Biochemist: Our target is a Sel1 repeat family protein from Pseudomonas. What site does the 67-residue minibinder cover?

Target sequence: MSLYTQSQFGPAASALQPYADKGDYRAQLILGMAYLQKDFKDDAKSVHYFKLAADQGDVDAMYFLGRAYLDGKGVPQNTTIGESYLTKASEAGSIAALRELGNRHADFYRESNSSVEALKAIQYYEKAFLLGEGSAALMISSTYGSGSISDKYSAAVWNAVFQLTKTSQKTTDAFQLLPVAQRDKAMMDSYALYSKYSSLKPAKSFLDKVRKYRKPAE

Starting binder: SKVPEYKARFEKAAREFLGAVERQAAAPTPEIAAEISRLIDEMMVALKLLPLEQIADAERRKYGLHD

Predicted starting complex, target first:
């Protein structure tokens, strides 16, 4: 009875071995990921198979191999090698690699207060955002929220962009800490950024929201 | 979270893959070989989504991102 509740990762990995040995990159990728799972974890084997799949150009394998080097899991920790693999994956369009590179630079920013690191984080997050990762807008907002590049306006604009990716009624709440005089422009800037993400032109509801924030003309 | 969904997809594809490999060993056919290839694809898709969603879940919790 308990055998029917066990993970399939072990048995599947054994059966996939001949396919991976013959160079099937899919089997290599599956094995790499199976050895990450709690009940089947073997970091050295995971790295071995991710390296084989990455050598065949698999972008997800490059991402996971990069993480393994950054964390020192299955290999001695090496941030230079890890970042090289993440950079390759990010250049190939890996949203996960873009987020990870963004997170690493944002963490360095929080530690060092370096404006260069903050701007690098934002650049990686913007690329992830434009590829469809709406949550990256919140990461950008957080990065502008404190430290040497603190910019309450940009933080509010990017928070509103994030709310727009969720079709949230909280979009106007993002501007509550801004001076009233800045809110119309902040709303327009947010919709401009959002339209790059969604390929949407300003809609009727956008014009209605802009009118809502303006006082009536005398 | 989609973690339970992706885990279930992998487990289903893995069970079917194991059965197909056993049938292929007993009586190889091109049809079973094609089934094995499709199941390898299904396992790959489900399994690569699982670790990515697990990481995304952790980031959502860390930064207060909720659906």
């Amino acid at each position: 009875m308990s055998l029917y509740t066990q993970s399939q990762f072990g048995p599947a990995a054994s059966a996939l071995q001949p396919y991976a040995d013959k160079g099937d990159y899919r089997a290599q990728l599956i094995l790499g990921m199976a050895y990450l799972q709690k009940d089947f974890k073997d970091d050295a084997k995971s790295v071995h198979y991710f390296k084989l799949a990455a050598d065949q150009g698999d972008v997800d394998a490059m991402y996971f191999l990069g993480r393994a080097y950054l964390d020192g899991k299955g290999v001695p920790q090496n941030t230079t090698i890890g970042e090289s693999y993440l950079t390759k994956a990010s250049e190939a369009g890996s949203i996960a690699a873009l987020r990870e590179l963004g997170n690493r630079h944002a963490d360095f920013y929080r530690e060092s207060n370096s404006s260069v690191e903050a701007l690098k984080a934002i650049q990686y997050y913007e690329k992830a955002f434009l590829l469809g990762e709406g949550s990256a807008a919140l990461m950008i907002s957080s990065t502008y929220g404190s430290g040497s590049i603190s910019d309450k306006y940009s933080a509010a604009v990017w928070n509103a962009v994030f709310q727009l990716t969720k079709t949230s009624q909280k979009t106007t709440d993002a501007f509550q800490l801004l001076p009233v005089a800045q809110r119309d422009k902040a709303m327009m800037d947010s919709y401009a950024l959002y339209s790059k993400y969604s390929s949407l032109k300003p809609a009727k509801s956008f014009l209605d929201k802009v009118r809502k924030y303006r006082k009536p003309a005398e | 979270s989609k973690v339970p969904e992706y885990k279930a997809r992998f487990e289903k594809a893995a069970r079917e893959f194991l059965g197909a490999v056993e049938r292929q060993a007993a009586a190889p056919t091109p049809e079973i070989a094609a089934e094995i290839s499709r199941l390898i694809d299904e396992m790959m898709v489900a399994l690569k989504l699982l670790p990515l969603e697990q990481i995304a879940d952790a980031e959502r919790r860390k930064y207060g991102l909720h659906d």

Structural biologist: A largely helical surface, with hydrophobic residues such as Phe9, Leu16, Ile30, Phe64 and Met139 among charged ones such as Arg26, Asp60 and Arg99. The binder meets it with two helices and a C-terminal loop. All structures and binding effects discussed here are computed predictions, with no measurements behind them.

Biochemist: Let's compare each mutant with the best design so far, calling that the parent. What does p.Asp67Gly do to the binder?

Structural biologist: Predicted binding is essentially unchanged. The terminal aspartate only grazes target Lys166, while glycine hydrogen-bonds to it through the backbone. The acidic side chain seems to contribute little, and the starting design remains the parent.

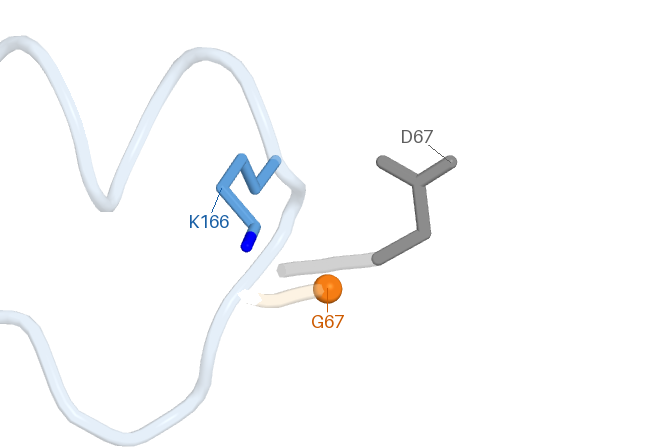
The p.Asp67Gly site beside target Lys166, with the old residue gray, the new one orange and the target blue. Each close-up shows one of several predicted models, with close polar atoms joined by dashes; the text follows the consensus of the predictions, so the two can differ.

Biochemist: And p.Leu65Ile with p.His66Pro, in the same loop?

Structural biologist: Predicted binding is improved. Ile65 keeps leucine's contacts with target Leu138 and Met139 and adds Ser135. His66 hardly reaches target Lys166, whereas Pro66 rests against target Phe162. Proline suits an aromatic neighbor and may steady the loop, though neither mutation can be credited alone. This mutant becomes the parent.

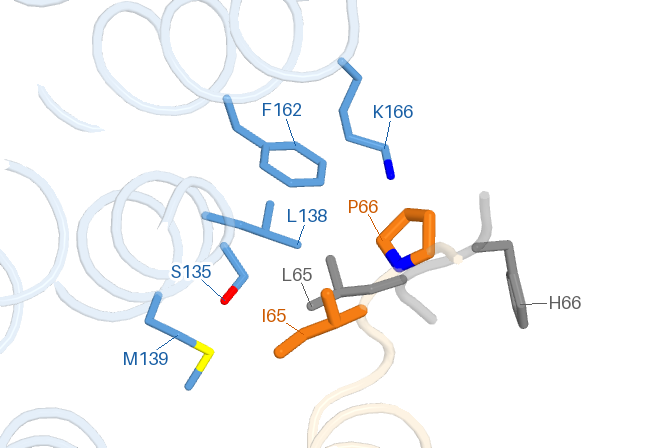
The p.Leu65Ile and p.His66Pro sites with target Ser135, Leu138, Met139, Phe162 and Lys166.

Biochemist: What about p.Leu18His in the first helix?

Structural biologist: Computed binding goes down. Leucine sits against target Pro11, but histidine only brushes Pro11 and Ala15. Binder Glu11 also loses its hydrogen bond to the backbone of target Gln8. A polar ring probably fits this nonpolar patch poorly, so Leu18 stays.

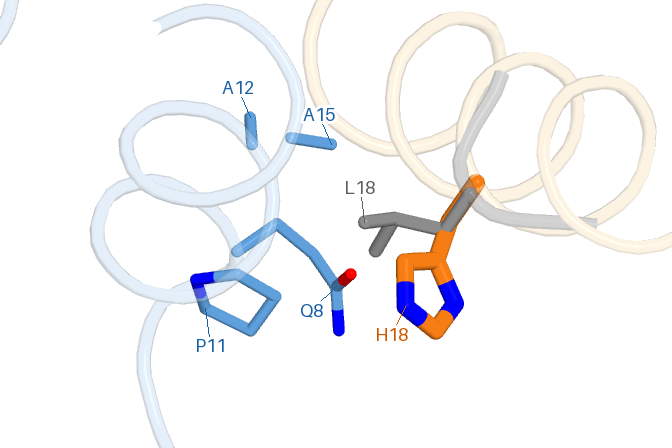
The p.Leu18His site with target Gln8, Pro11, Ala12 and Ala15.

Biochemist: How does p.Glu11Gly with p.Ile36Val fare?

Structural biologist: It scores about level with the parent, which we keep. Glycine gives up the hydrogen bond and most contact with target Gln8, while valine, in the second helix, still meets target Tyr19. Elsewhere, binder Lys48 gains packing against target Asp60, and binder Glu59 loses its hydrogen bond to target Asn103. Neither original side chain looks essential.

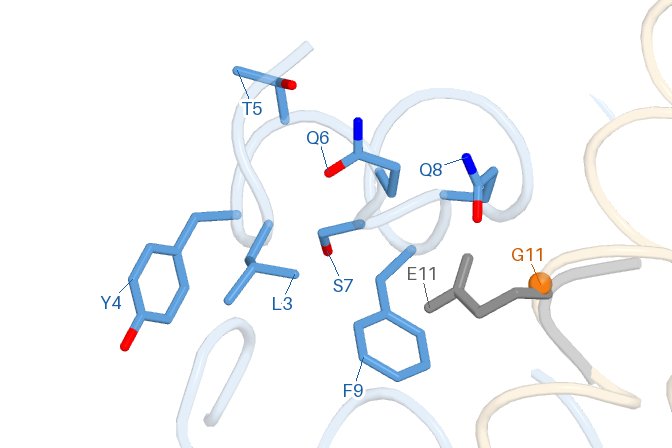
The p.Glu11Gly site beside the target stretch from Leu3 to Phe9.

Biochemist: What happens with p.Ser37Asp in the second helix?

Structural biologist: Computed binding holds steady. Serine's side-chain hydrogen bond to target Arg26 becomes a salt bridge, and the backbone hydrogen bond persists. Binder Asp41 already pairs with that arginine, so the new attraction may only repay the cost of taking a charge out of water. The parent stands.

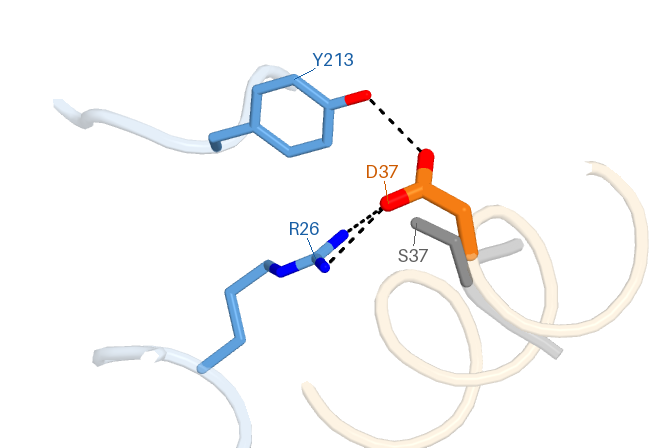
The p.Ser37Asp site with target Arg26 and Tyr213.

Biochemist: And p.Phe17Ile together with p.Leu18Ser?

Structural biologist: That mutant is predicted to bind far worse. Phe17 spreads across target Ala15, Leu16 and Tyr19, while isoleucine merely skims the first two. Serine lacks leucine's packing against target Pro11, and binder Glu11 loses its hydrogen bond to target Gln8. Lost hydrophobic coverage is the likely cause, although each mutation's share is unknown. Neither is kept.

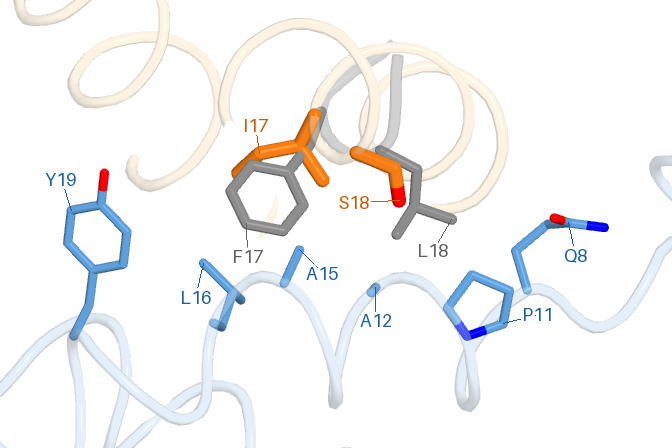
The p.Phe17Ile and p.Leu18Ser sites with target Pro11, Ala15, Leu16 and Tyr19.

Biochemist: What of p.Met43Val with p.Tyr63His, both in the second helix?

Structural biologist: Predicted binding is sharply reduced, so both are set aside. Val43 keeps contact with target Ile30 but loses Leu16. Binder Tyr63 lies against target Asn103 and Met139 and hydrogen-bonds to Asp107; the shorter histidine retains only Met139. The first helix also loses contacts with target Gln8 and Tyr19. Tyrosine's reach may matter, but this pair cannot separate the two effects.

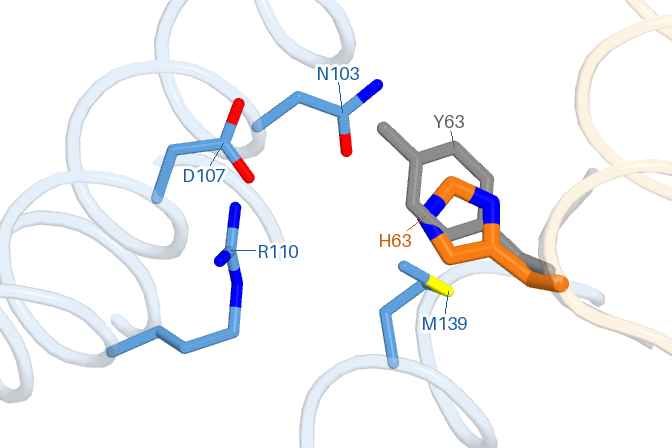
The p.Tyr63His site with target Asn103, Asp107, Arg110 and Met139.

Biochemist: How about p.Glu59Trp, a turn earlier than binder Tyr63?

Structural biologist: It is expected to be a weaker binder. Glutamate forms a salt bridge with target Arg99 and a hydrogen bond with Asn103, despite the like charge of nearby Glu100. Tryptophan trades these for packing against target Arg99 and Met139. Binder Lys48 gains contacts, but binder Met43, Leu47 and Leu52 each lose some. The missing charge pair or the added bulk could be responsible. Glu59 stays.

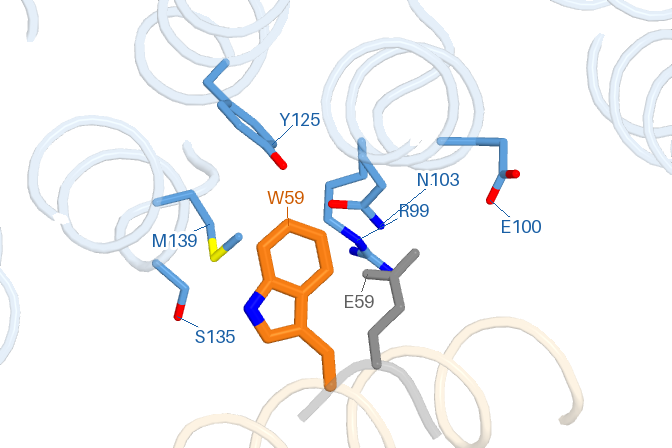
The p.Glu59Trp site with target Arg99, Glu100, Asn103 and Met139.

Biochemist: What does p.Pro51Ala do?

Structural biologist: Computed binding goes up, making this the new parent. Proline touches target Met33 and Phe64, and alanine only Phe64. Binder Lys48 gains packing against target Asp60, while binder Met43 loses target Ile30 and binder Glu59 its bond to target Asn103. These contacts don't explain the gain. Position 51 lies within the second helix, so alanine plausibly helps by restoring the backbone hydrogen bond that proline cannot donate.

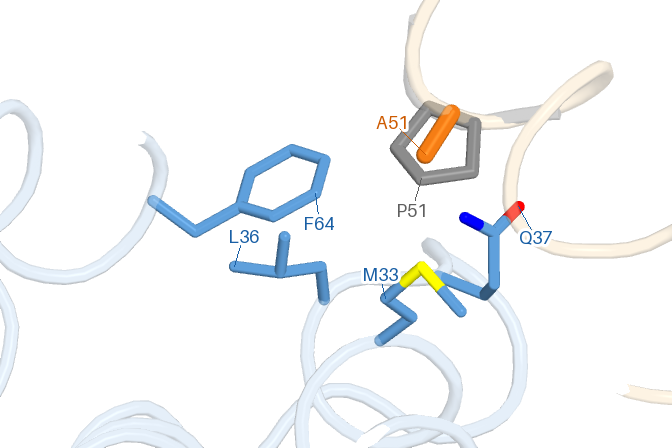
The p.Pro51Ala site with target Met33, Leu36, Gln37 and Phe64.

Biochemist: And p.Ile36Leu with p.Leu50Pro on that helix?

Structural biologist: Predicted binding is about the same, and the parent is retained. Leu36 loosens the contact with target Tyr19, and position 50 switches from target Gln37 to Leu3. The binder gains packing against target Tyr4 but loses some against Ala34 and Phe64, plus the hydrogen bond from its own Gln24 to target Tyr19. These changes may offset each other, though it is unclear why proline is tolerated here.

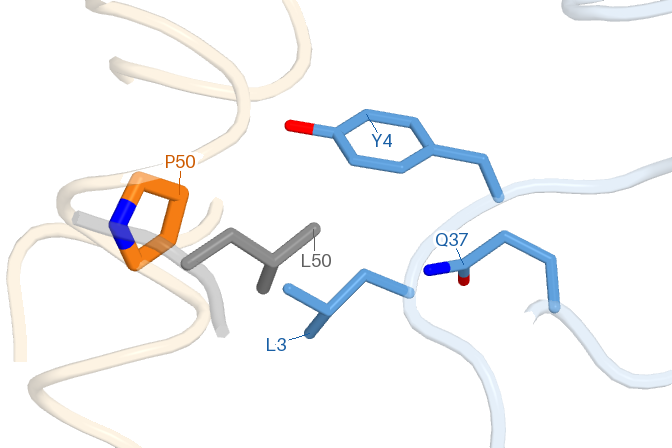
The p.Leu50Pro site with target Leu3, Tyr4 and Gln37.

Biochemist: How does p.Ile40Asp compare?

Structural biologist: It scores below the parent and is dropped. From the second helix, isoleucine nestles among target Leu16, Tyr19 and Arg26. Aspartate forms a salt bridge with Arg26 but loses the other two, and binder Phe17 and Gln24 lose contacts as well. A charge pair apparently cannot replace this hydrophobic packing.

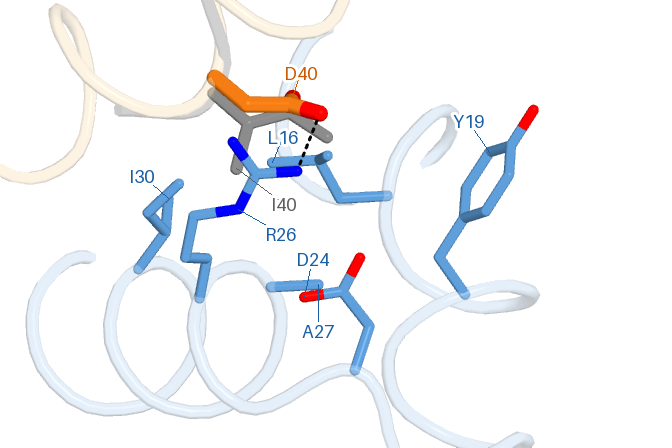
The p.Ile40Asp site with target Leu16, Tyr19, Asp24 and Arg26.

Biochemist: What if p.Ser37Asp comes with p.Asp41Ser?

Structural biologist: Computed binding is effectively unchanged, so neither is adopted. The salt bridge to target Arg26 moves from position 41 to 37, Ser41 hydrogen-bonds to the same arginine, and binder Gln24 loses its bond to target Tyr19. The arginine seems to accept an acidic partner from either helical turn.

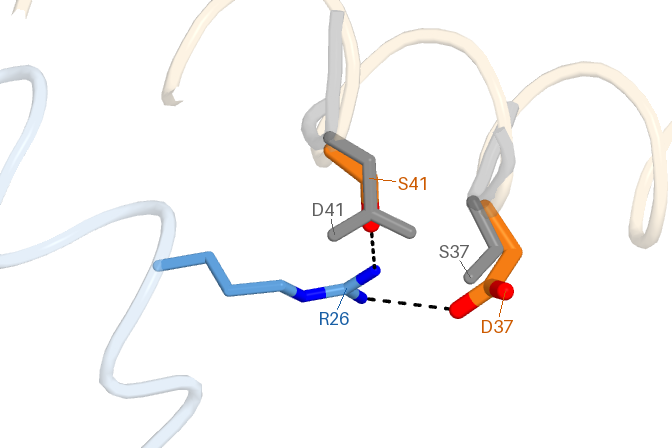
The p.Ser37Asp and p.Asp41Ser sites with target Arg26.

Biochemist: What about p.Ile36Gln with p.Leu50Arg?

Structural biologist: The mutant is predicted to bind about as well as the parent, which stays. Gln36 replaces packing against target Tyr19 with a hydrogen bond, as binder Gln24 loses its own. Arg50 exchanges packing against target Gln37 for hydrogen bonds to target Gln8 and Gln37. These partners can both pack and hydrogen-bond, which may explain the tolerance.

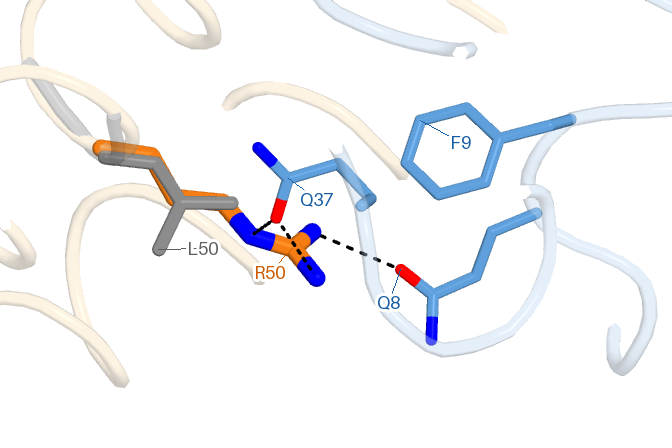
The p.Leu50Arg site with target Gln8, Phe9 and Gln37.

Biochemist: And p.Glu11Gln?

Structural biologist: Predicted binding shows no clear change, and the parent is kept. Glutamate lies against target Gln8 and bonds to its backbone, whereas glutamine makes no consistent target contact. As with glycine here, that suggests the interaction is dispensable.

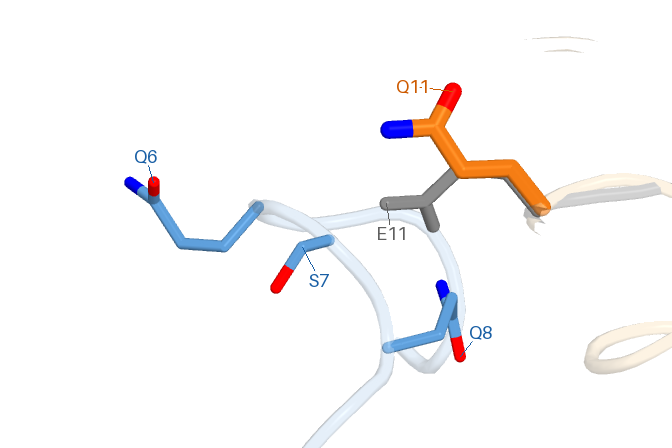
The p.Glu11Gln site with target Gln6, Ser7 and Gln8.

Biochemist: How does p.Met43Ala fare?

Structural biologist: It scores on a par with the parent and is not carried forward. Methionine contacts target Leu16, while alanine only grazes target Ile30, so a long side chain seems unnecessary. That points toward p.Tyr63His as the costlier half of the earlier pair, although the parent differs and branched valine may behave unlike alanine.

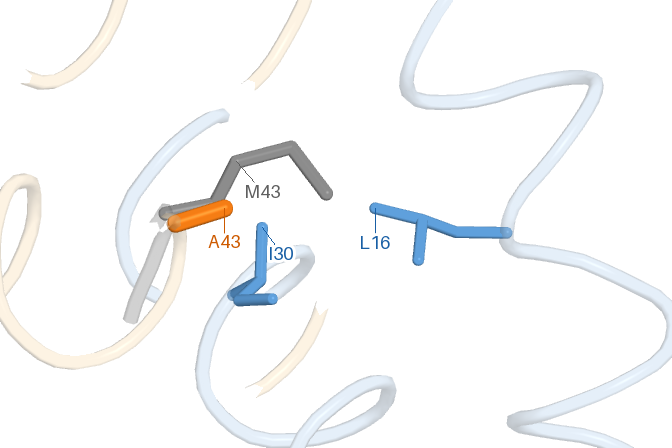
The p.Met43Ala site with target Leu16 and Ile30.

Biochemist: Which design ranks highest overall?

Structural biologist: The one carrying p.Pro51Ala, p.Leu65Ile and p.His66Pro. It is predicted to bind far better than the start, with a confidently modelled interface.

Its sequence: SKVPEYKARFEKAAREFLGAVERQAAAPTPEIAAEISRLIDEMMVALKLLALEQIADAERRKYGIPD

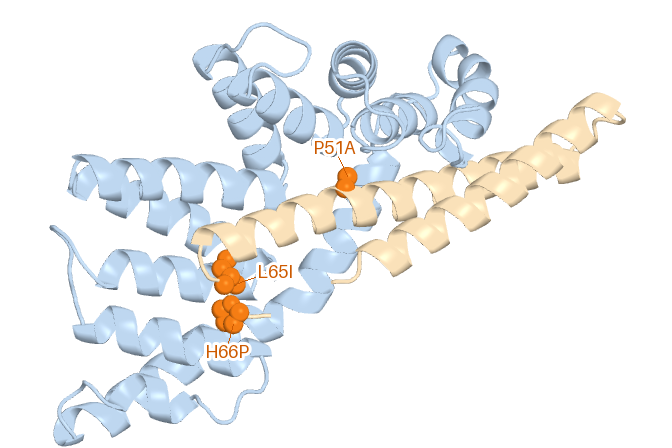
The whole final complex, with the target pale blue, the binder pale orange and side chains that differ from the start as orange spheres.

Biochemist: So what does this target want from a binder?

Structural biologist: The predictions favor substantial hydrophobic side chains at binder positions 17, 18 and 40, covering target Pro11, Ala15, Leu16 and Tyr19. Binder Met44, Leu47, Leu52 and Ile55 extend the packing, though no mutant tests them. The preferred polar pattern is an acid at 37 or 41 for target Arg26, glutamate at 59 for target Arg99, and probably tyrosine at 63 for target Asp107. Helix-friendly alanine suits position 51, and the binder's Ile65 and Pro66 together suit target Leu138, Met139 and Phe162.

Binder positions 11, 36, 50 and 67 look permissive, and 43 accepts alanine. The predictions argue against polar replacements at 18 or 40, shrinking 17 and 18 together, tryptophan at 59 and proline at 51.